# An antibody interface on a Nocardioidaceae metallopeptidase family protein

One arginine stands out in this site: it ends a helix, just before a short loop, and three consecutive positions of the antibody's third heavy-chain loop converge on it. It belongs to the target, a metallopeptidase family protein from a Nocardioidaceae bacterium, shown here as what may be a single domain. The binder is an antibody Fv, a pair of heavy and light variable domains. Every structure and every statement about binding below comes from computational prediction, not measurement.

Target sequence: MLPGPLSPDARAAGPTSREEFDELVLSLVDRLGGRLEAELADVEFGTEDVPQVPTDWIDEPVPFGSHVRAGNRTPARIVLFRRPIEARTNTRLERAALVNEVLVEHIADLLGRDPAEIDP

Starting design: VH: EVKLQESGGGLVQPGGSLKLSCATSGFSFSSSLMYWVRQTPEKRLEWVAYIFEPINVTYYPDTVKGRFTISRDNAKNTLYLQMSRLKSEDTAMYYCARFGYTTLREYWGQGTTVTVSS VL: DIVLTQSPSSLSASLGDTITITCHASQNIGDSLSWYQQKPGNIPKLLIYKASNLLTGVPSRFSGSGSGTGFTLTISSLQPEDIATYYCQQAYTDPPTFGGGTKLEIK

This is the structural model for those sequences.
């Protein structure tokens, strides 16, 4: 298993802003996994600070997350981008709401389902 | 299409109770930040409760804490506001609302009127 | 609770004018202030978030500024459709709170 998705132990003392974000994402992923255990069994979730966007991304919104479909020997992967999410939001409640919206949207697209079906 | 429809308002005497309902469709109800907001006859706006189930958050301002209870029934896509020990200052139009953080789009119902008078 | 004080409470202006509405917060809220527009008979509509960011579809004649405790909504080149009550709103801390509103009328 590759290091990186929701890696909890890269801390000095008490939680940093990044550690708080990762813990929030993990808790929401775990909640959705409890509802969609079979559908998400082979999906990896991760976080990154910033998206890598093409240089011609000038007039498009900065993404909050992305996903890659499964390949021959690679699982599907959903990644959330911390800095865009934190720039949009001020409180933990707001971040949780945005993170959950992004997760549901990408899971829905990955599974070919309506977002309302993902978290009924 | 996102739809929200409030019901259950009416006239009550001080100290009375009402339960408001908000029927919803067109979005993922269980994953949404849902709230009740009221607008008084003087046009003042006040958030009176919100709920976000994914992290088990409910909130009430001090003006209604202990008297109002927000709840939801995800199977019915319905949000509730139980109001007790109503006071004249609770007289308002009550809206349910959903805020989408990816789009910054707010959806509000048309409201249901609560009048508390002796 | 954070109290938001709007000024003025009402305002009458001519088409084409530029007007300014202020919102004062009872404590430092950084840039965590939104502006809402409520046209007569309608529900409130978000115009500006985080003090100065216009939502998509809001005309560029609307602008917001400020941070800390003092915030300003400016509407230039007033149009007839700008008749509304304008509210500031903070979401810096719970509970979120609104200003008392500013009713704008056009002569």
């Amino acid at each position: 298993m590759l290091p990186g998705p929701l890696s909890p132990d890269a801390r000095a003392a008490g939680p940093t802003s990044r550690e708080e974000f990762d813990e929030l994402v993990l808790s929401l992923v775990d909640r959705l996994g409890g509802r969609l255990e079979a559908e998400l069994a082979d999906v990896e979730f991760g976080t990154e600070d910033v998206p890598q966007v093409p240089t011609d991304w000038i007039d498009e919104p900065v993404p909050f997350g992305s996903h890659v479909r499964a390949g021959n020997r690679t699982p599907a992967r959903i990644v959330l981008f911390r800095r865009p999410i934190e720039a949009r939001t001020n409180t933990r409640l707001e971040r949780a709401a945005l993170v959950n919206e992004v997760l549901v949207e990408h899971i829905a697209d990955l599974l070919g389902r309506d977002p309302a079906e993902i978290d009924p | 299409e996102v739809k929200l429809q409030e019901s259950g308002g009416g006239l009550v005497q001080p100290g009375g109770s009402l339960k408001l309902s908000c029927a919803t469709s067109g979005f993922s109800f269980s994953s949404s930040l849902m709230y009740w907001v009221r607008q008084t006859p003087e046009k003042r706006l006040e958030w009176v409760a919100y709920i976000f189930e994914p992290i088990n958050v409910t909130y009430y301002p001090d003006t209604v804490k202990g008297r109002f209870t927000i709840s939801r029934d995800n199977a019915k896509n319905t949000l509730y506001l139980q109001m007790s020990r109503l006071k004249s200052e609770d007289t308002a139009m009550y809206y349910c609302a959903r805020f989408g953080y990816t789009t910054l789009r707010e959806y509000w119902g048309q409201g249901t009127t609560v009048t508390v008078s002796s | 609770d954070i109290v938001l004080t709007q000024s003025p409470s009402s305002l009458s202006a001519s088409l084409g004018d530029t007007i300014t509405i202020t919102c004062h917060a009872s404590q430092n809220i950084g840039d965590s202030l939104s502006w809402y527009q409520q046209k007569p008979g309608n529900i409130p509509k978000l115009l500006i978030y985080k003090a100065s960011n216009l939502l998509t579809g809001v005309p560029s004649r609307f602008s917001g500024s400020g941070s800390g405790t003092g915030f300003t909504l400016t509407i230039s080149s007033l149009q007839p459709e700008d008749i509304a009550t304008y509210y500031c709103q903070q979401a810096y801390t719970d509970p979120p709170t609104f200003g008392g509103g500013t009713k704008l009328e056009i002569k």

Numbering runs sequentially along each chain, without an antibody numbering scheme. Binder residues are marked heavy or light; all others belong to the target.

The arginine is target R88. In the starting design, heavy L104 rests against it, while the backbones of heavy Y101 and heavy T102 hydrogen-bond to both R88 and target E101. CDR-H2 covers L93, A96 and A97 on the helix that carries E101. CDR-H1 reaches the target's C-terminal D119 and P120, and the light chain meets N90 in the short loop. Each variant is made from, and compared with, the best design so far, called the working design.

## The heavy-chain loops along the target helices

Of the working design and the heavy T102->H variant, the better predicted binder is the working design. In CDR-H3, the threonine packs against target L98 and E101 and hydrogen-bonds through its side chain to E101 and E105. Histidine keeps the bond to E105 and reaches F64, but gives up the packing and side-chain bond to E101, along with the backbone bond to R88. A small hydroxyl-bearing residue seems to fit beside these glutamates better than a ring does.

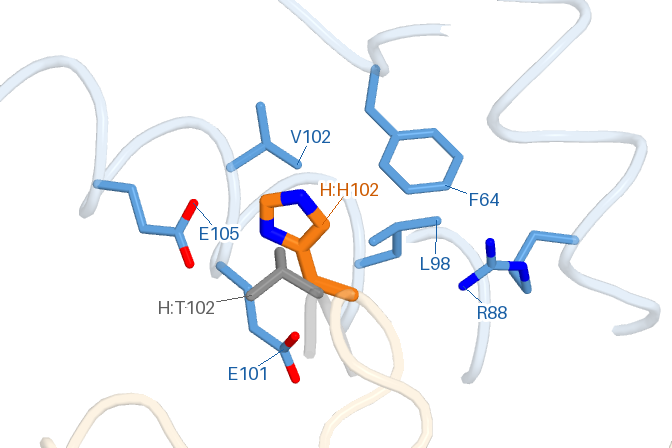
Heavy T102->H near target F64, R88, L98, E101 and E105, with the old side chain in gray, the new one in orange and target residues in blue. These views use one predicted model apiece and draw its polar contacts as dashes; only those that persist from model to model count as bonds in the text.

For heavy I55->G, predicted binding is far weaker than that of the working design. The isoleucine in CDR-H2 lies against target A96, and with glycine no reliable bound arrangement emerges. Removing the side chain takes away nonpolar cover for the helix and may also loosen the loop, which could explain so large a loss from so modest a contact.

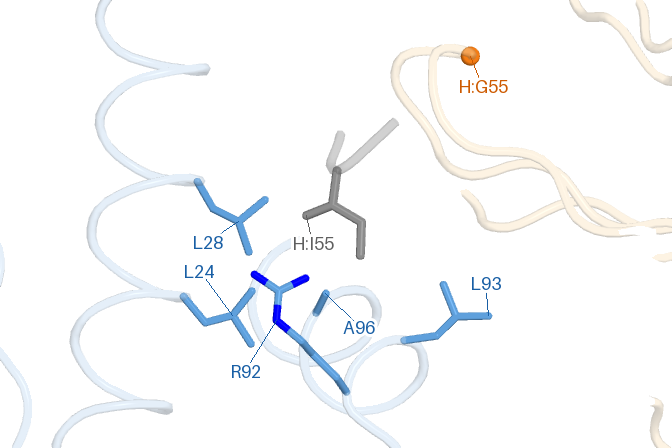
Heavy I55->G, with the variant laid onto the earlier design's pose, near target L28, R92, L93 and A96.

After heavy S30->W, the binder is predicted to hold the target more tightly than the working design does. The serine in CDR-H1 hydrogen-bonds to the backbone of target D119 and P120. Tryptophan spreads across R31, L32, R35, D119 and P120, and bonds to D119 through its own backbone. Nearby, heavy P54 trades packing on R31 for a backbone hydrogen bond, heavy S28 loses its bond to D119, and heavy S31 stops packing there. The broad ring, which can lie against leucine, proline and the aliphatic stems of arginines, probably outweighs these losses. The change joins the working design.

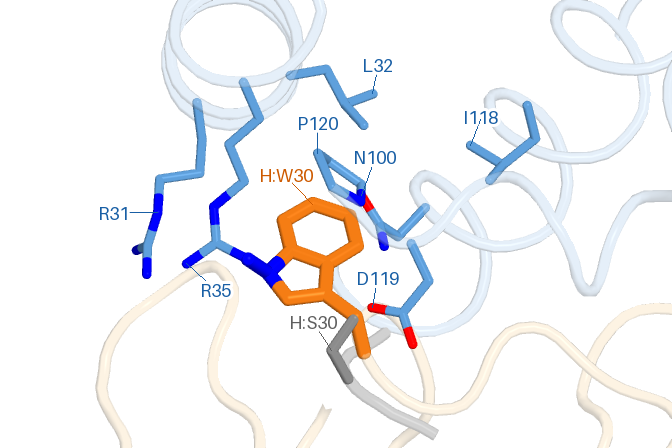
Heavy S30->W among target R31, L32, R35, D119 and P120.

Heavy T102->R probably lowers affinity for the target, according to the prediction. Arginine retains both backbone bonds, packs against target F64, L98 and E105, and forms a salt bridge with E105. Like histidine, however, it lacks threonine's packing and side-chain bond to E101. That shared loss suggests that a close fit at E101 matters more than a complementary charge farther out.

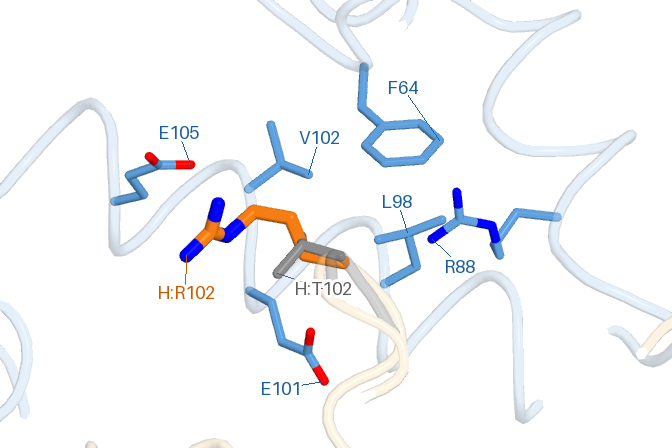
Heavy T102->R beside target F64, R88, L98, E101 and E105.

Between the working design and the heavy S31->L/I55->R variant, the prediction favors the working design by a wide margin. Beforehand, heavy S31 bonds through its backbone to target N100, and heavy I55 lightly brushes L28, R31, R92, L93 and A96. The variant cannot be placed on the target with confidence. Leucine may crowd the approach to N100, or the new arginine may sit poorly near two target arginines, but the effects cannot be separated.

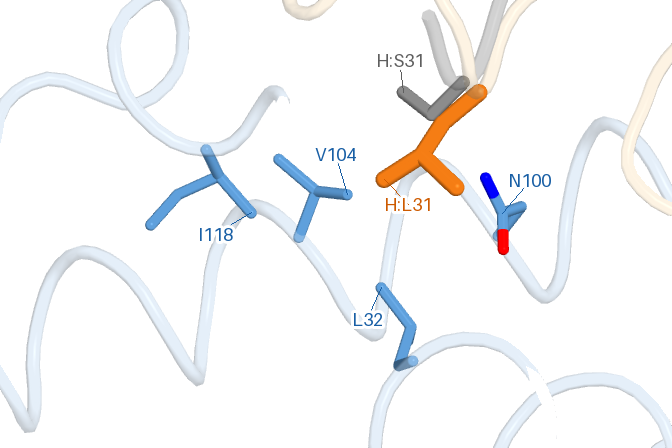
Heavy S31->L, with the variant laid onto the earlier design's pose, near target L32, N100, V104 and I118.

With heavy Y101->H, computed binding falls far below that of the working design. The tyrosine lies across target E94, A97 and L98 while its backbone bonds to R88 and E101. Histidine yields no dependable model of the complex. Its smaller, more polar ring presumably covers this stretch of helix less well and gives less support to those backbone bonds.

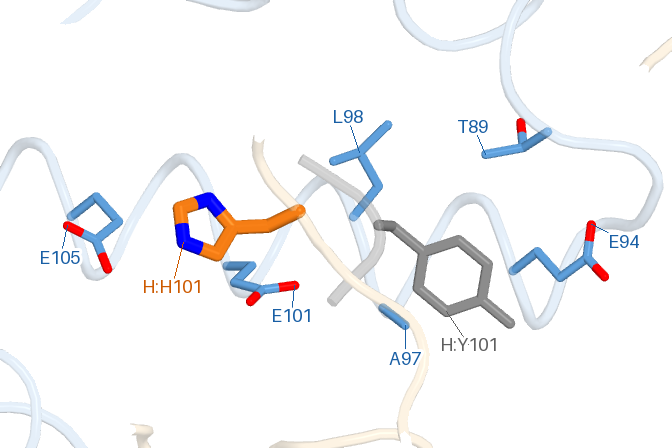
Heavy Y101->H near target E94, A97, L98 and E101.

After heavy N56->K, the modelled grip on the target is looser than the working design's. The asparagine in CDR-H2 only grazes target R31. Lysine brings a positive charge close to that arginine, and heavy W30 loses its packing on R35. Repulsion at this basic edge of the site is a likely cause.

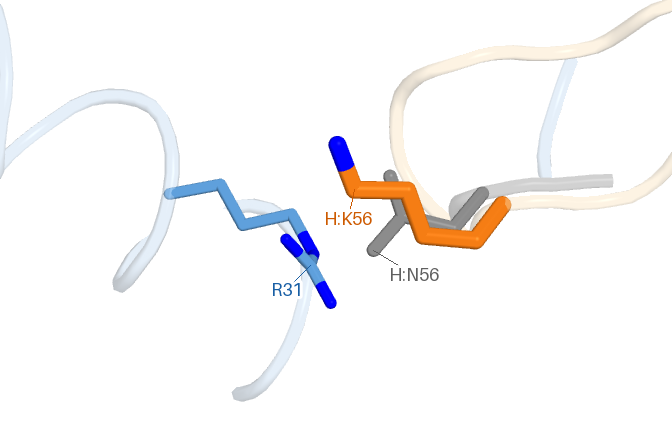
Heavy N56->K next to target R31.

## The light chain and CDR-H3 around the target's short loop

Light A91->L is predicted to boost affinity for the target. In CDR-L3, both alanine and leucine make only glancing contact with target T91 and E94, and elsewhere heavy W30 stops packing on D119. These contacts do not explain the gain, although a larger nonpolar side chain might steady the neighboring loops. The leucine is carried forward.

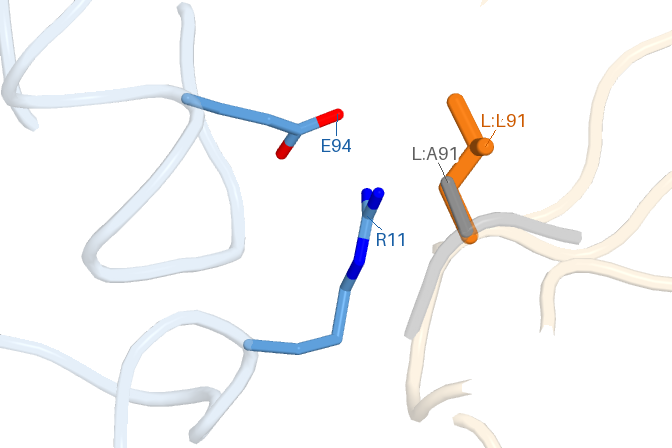
Light A91->L near target R11 and E94.

Set against the heavy L104->I variant, the working design is by far the better predicted binder. Leucine packs against target R88, whereas isoleucine leaves the binding arrangement uncertain. The two have the same size and similar hydrophobicity, so shape is the likely issue: branching next to the backbone may disturb CDR-H3 or spoil its fit against the arginine.

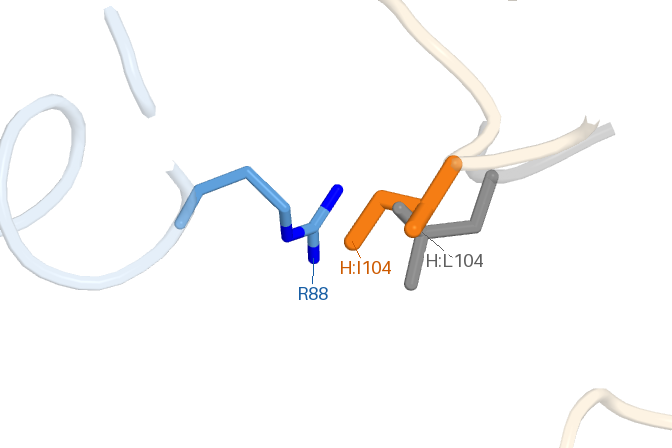
Heavy L104->I, with the variant laid onto the earlier design's pose, beside target R88.

For heavy T103->V, predicted binding is much weaker than that of the working design. The threonine scarcely meets target R88, and valine makes no consistent target contact. Heavy S31 gains a hydrogen bond to N100 and heavy Y101 gains packing on E101, but heavy T102 loses its backbone bond to R88. Since valine essentially swaps a hydroxyl for a methyl, the hydroxyl may help hold CDR-H3 in its binding shape.

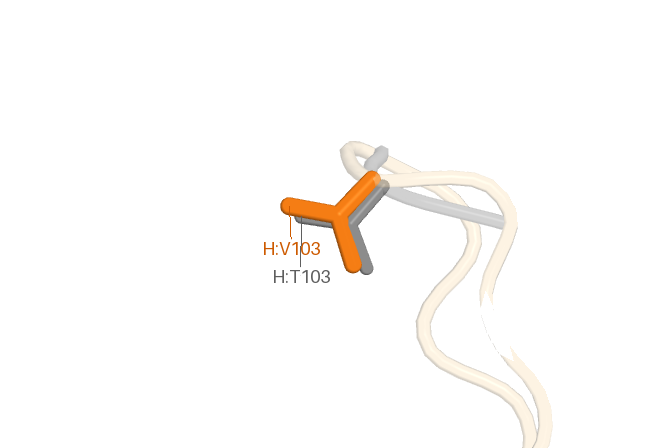
Heavy T103->V, with no target residue close enough to be drawn.

After light L91->D, the binder is expected to hold on more loosely than the working design does. Where leucine only skims target T91 and E94, aspartate forms a hydrogen bond to N90 but places a negative charge near E94. Repulsion and the loss of nonpolar bulk plausibly cost more than the bond returns. Leucine remains the most favorable of the three residues seen here.

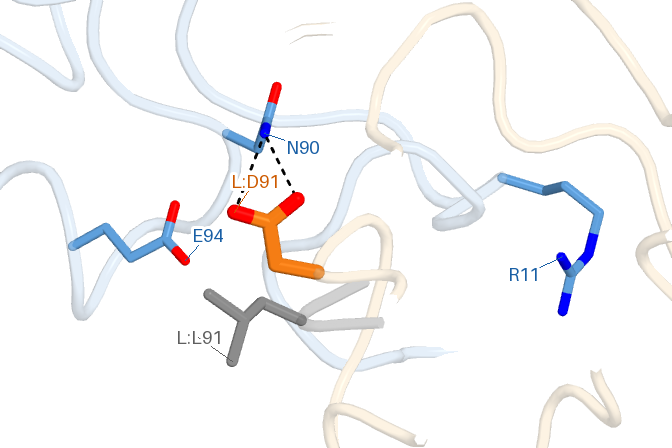
Light L91->D near target R11, N90 and E94.

In the model, heavy T102->R/light D31->H reduces affinity. The arginine again forms a salt bridge with target E105 at the expense of threonine's side-chain contacts with E101. Light D31 in CDR-L1 lightly touches N90, while histidine has no lasting contact. Heavy E53 gains a salt bridge with target R31, and light K50 loses its bond to N90. The arginine was already unfavorable alone; the histidine does not rescue it, and its own effect is unknown.

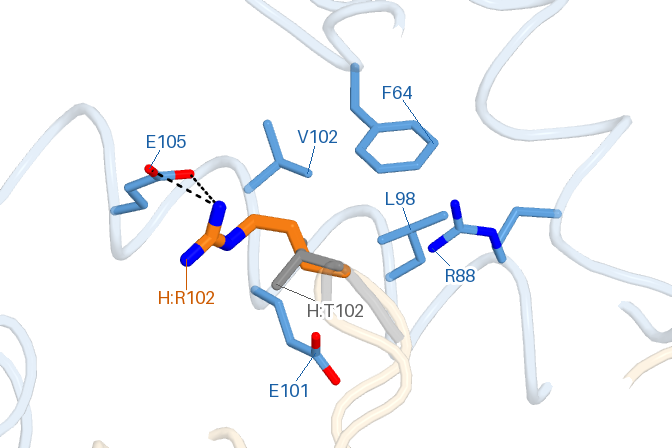
Heavy T102->R beside target F64, R88, L98, E101 and E105.

## The margins of the interface

Of the working design and the heavy G100->E variant, the better predicted binder is the variant. Both glycine and glutamate make only marginal contact with target E101, so the contacts offer no explanation, and an acid near another acid would not ordinarily be expected to help. Replacing a flexible glycine may stiffen CDR-H3. The glutamate is kept.

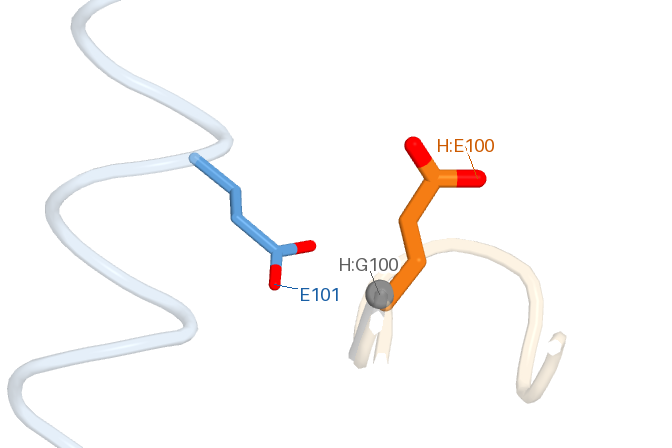
Heavy G100->E near target E101.

With heavy F27->K/light Y92->L, computed binding is stronger than that of the working design. The phenylalanine's faint contact with target A116 disappears with lysine, while the leucine brushes N90 as well as the T91 that tyrosine grazed. Elsewhere, heavy S31 gains a hydrogen bond to target R31, heavy P54 packs on R31, and heavy I55 packs on L93. Heavy S28 loses a bond to the backbone of I118, and packing is lost between heavy W30 and target L32 and between heavy L33 and target L93. The gain may reflect this resettling of the heavy-chain loops, but neither change can be credited alone. Both are carried forward.

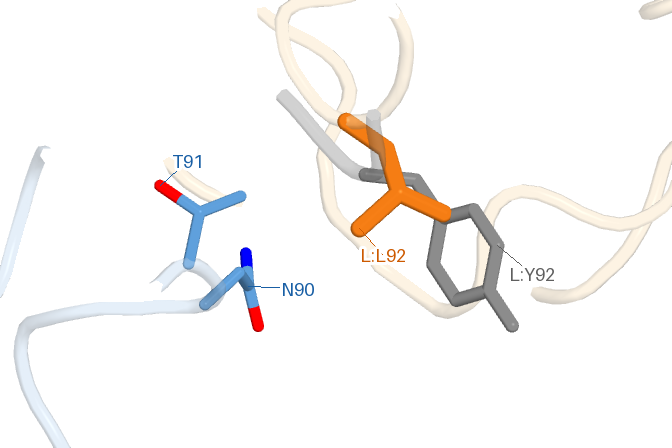
Light Y92->L near target N90 and T91.

After heavy S28->M, the binder is predicted to hold the target about as tightly as the working design does. Serine skims target D114, P115 and A116, and methionine only A116. Neither engages the surface firmly, which fits the unchanged outcome, and the serine stays.

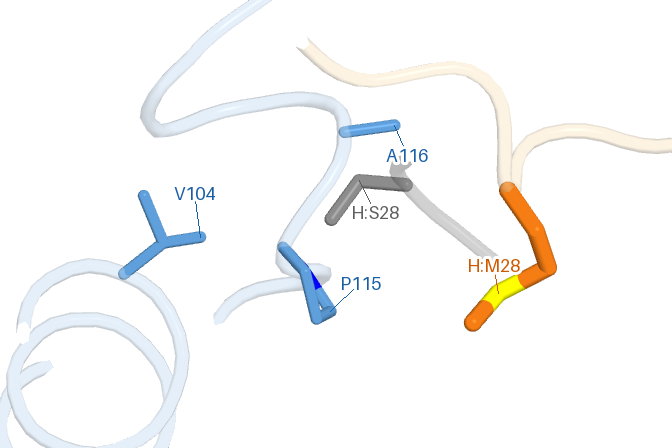
Heavy S28->M near target V104, P115 and A116.

## The interface as a whole

The best design overall carries heavy F27->K/S30->W/G100->E and light A91->L/Y92->L. Its predicted binding is far stronger than that of the starting design, and its interface is modelled with confidence.

Final design: VH: EVKLQESGGGLVQPGGSLKLSCATSGKSFWSSLMYWVRQTPEKRLEWVAYIFEPINVTYYPDTVKGRFTISRDNAKNTLYLQMSRLKSEDTAMYYCARFEYTTLREYWGQGTTVTVSS VL: DIVLTQSPSSLSASLGDTITITCHASQNIGDSLSWYQQKPGNIPKLLIYKASNLLTGVPSRFSGSGSGTGFTLTISSLQPEDIATYYCQQLLTDPPTFGGGTKLEIK

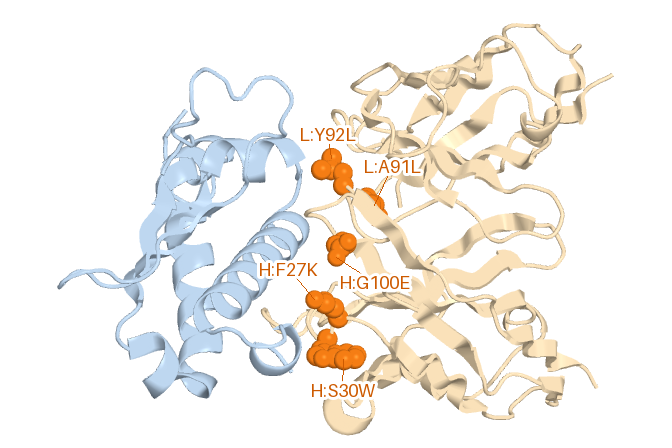
The whole final complex, with the target in pale blue, the binder in pale orange and side chains that differ from the start as orange spheres.

The predictions favor a binder that preserves the CDR-H3 core around target R88 and E101. That means a large aromatic tyrosine at heavy 101, small hydroxyl-bearing threonines at heavy 102 and 103, and leucine at heavy 104. Beside this core, heavy Y50, F52 and I55 give nonpolar cover to target L93, A96 and A97. On the other flank, light Y49 and K50 meet R88, and light D31, S32 and K50 surround N90.

The predicted gains lie around that core. Tryptophan is favored at heavy 30, although its contacts vary between models and only packing on target D119 persists in the final one. Leucine at light 91, glutamate at heavy 100 and the pairing of heavy K27 with light L92 are also favored, for reasons less evident from their contacts.

The predictions argue against bulky replacements at heavy 102, even one that adds a salt bridge, and against removing the side chain at heavy 55. They also disfavor a positive charge at heavy 56 near target R31 and a negative charge at light 91 near target E94. Within the CDR-H3 core, even apparently conservative changes carry large predicted penalties.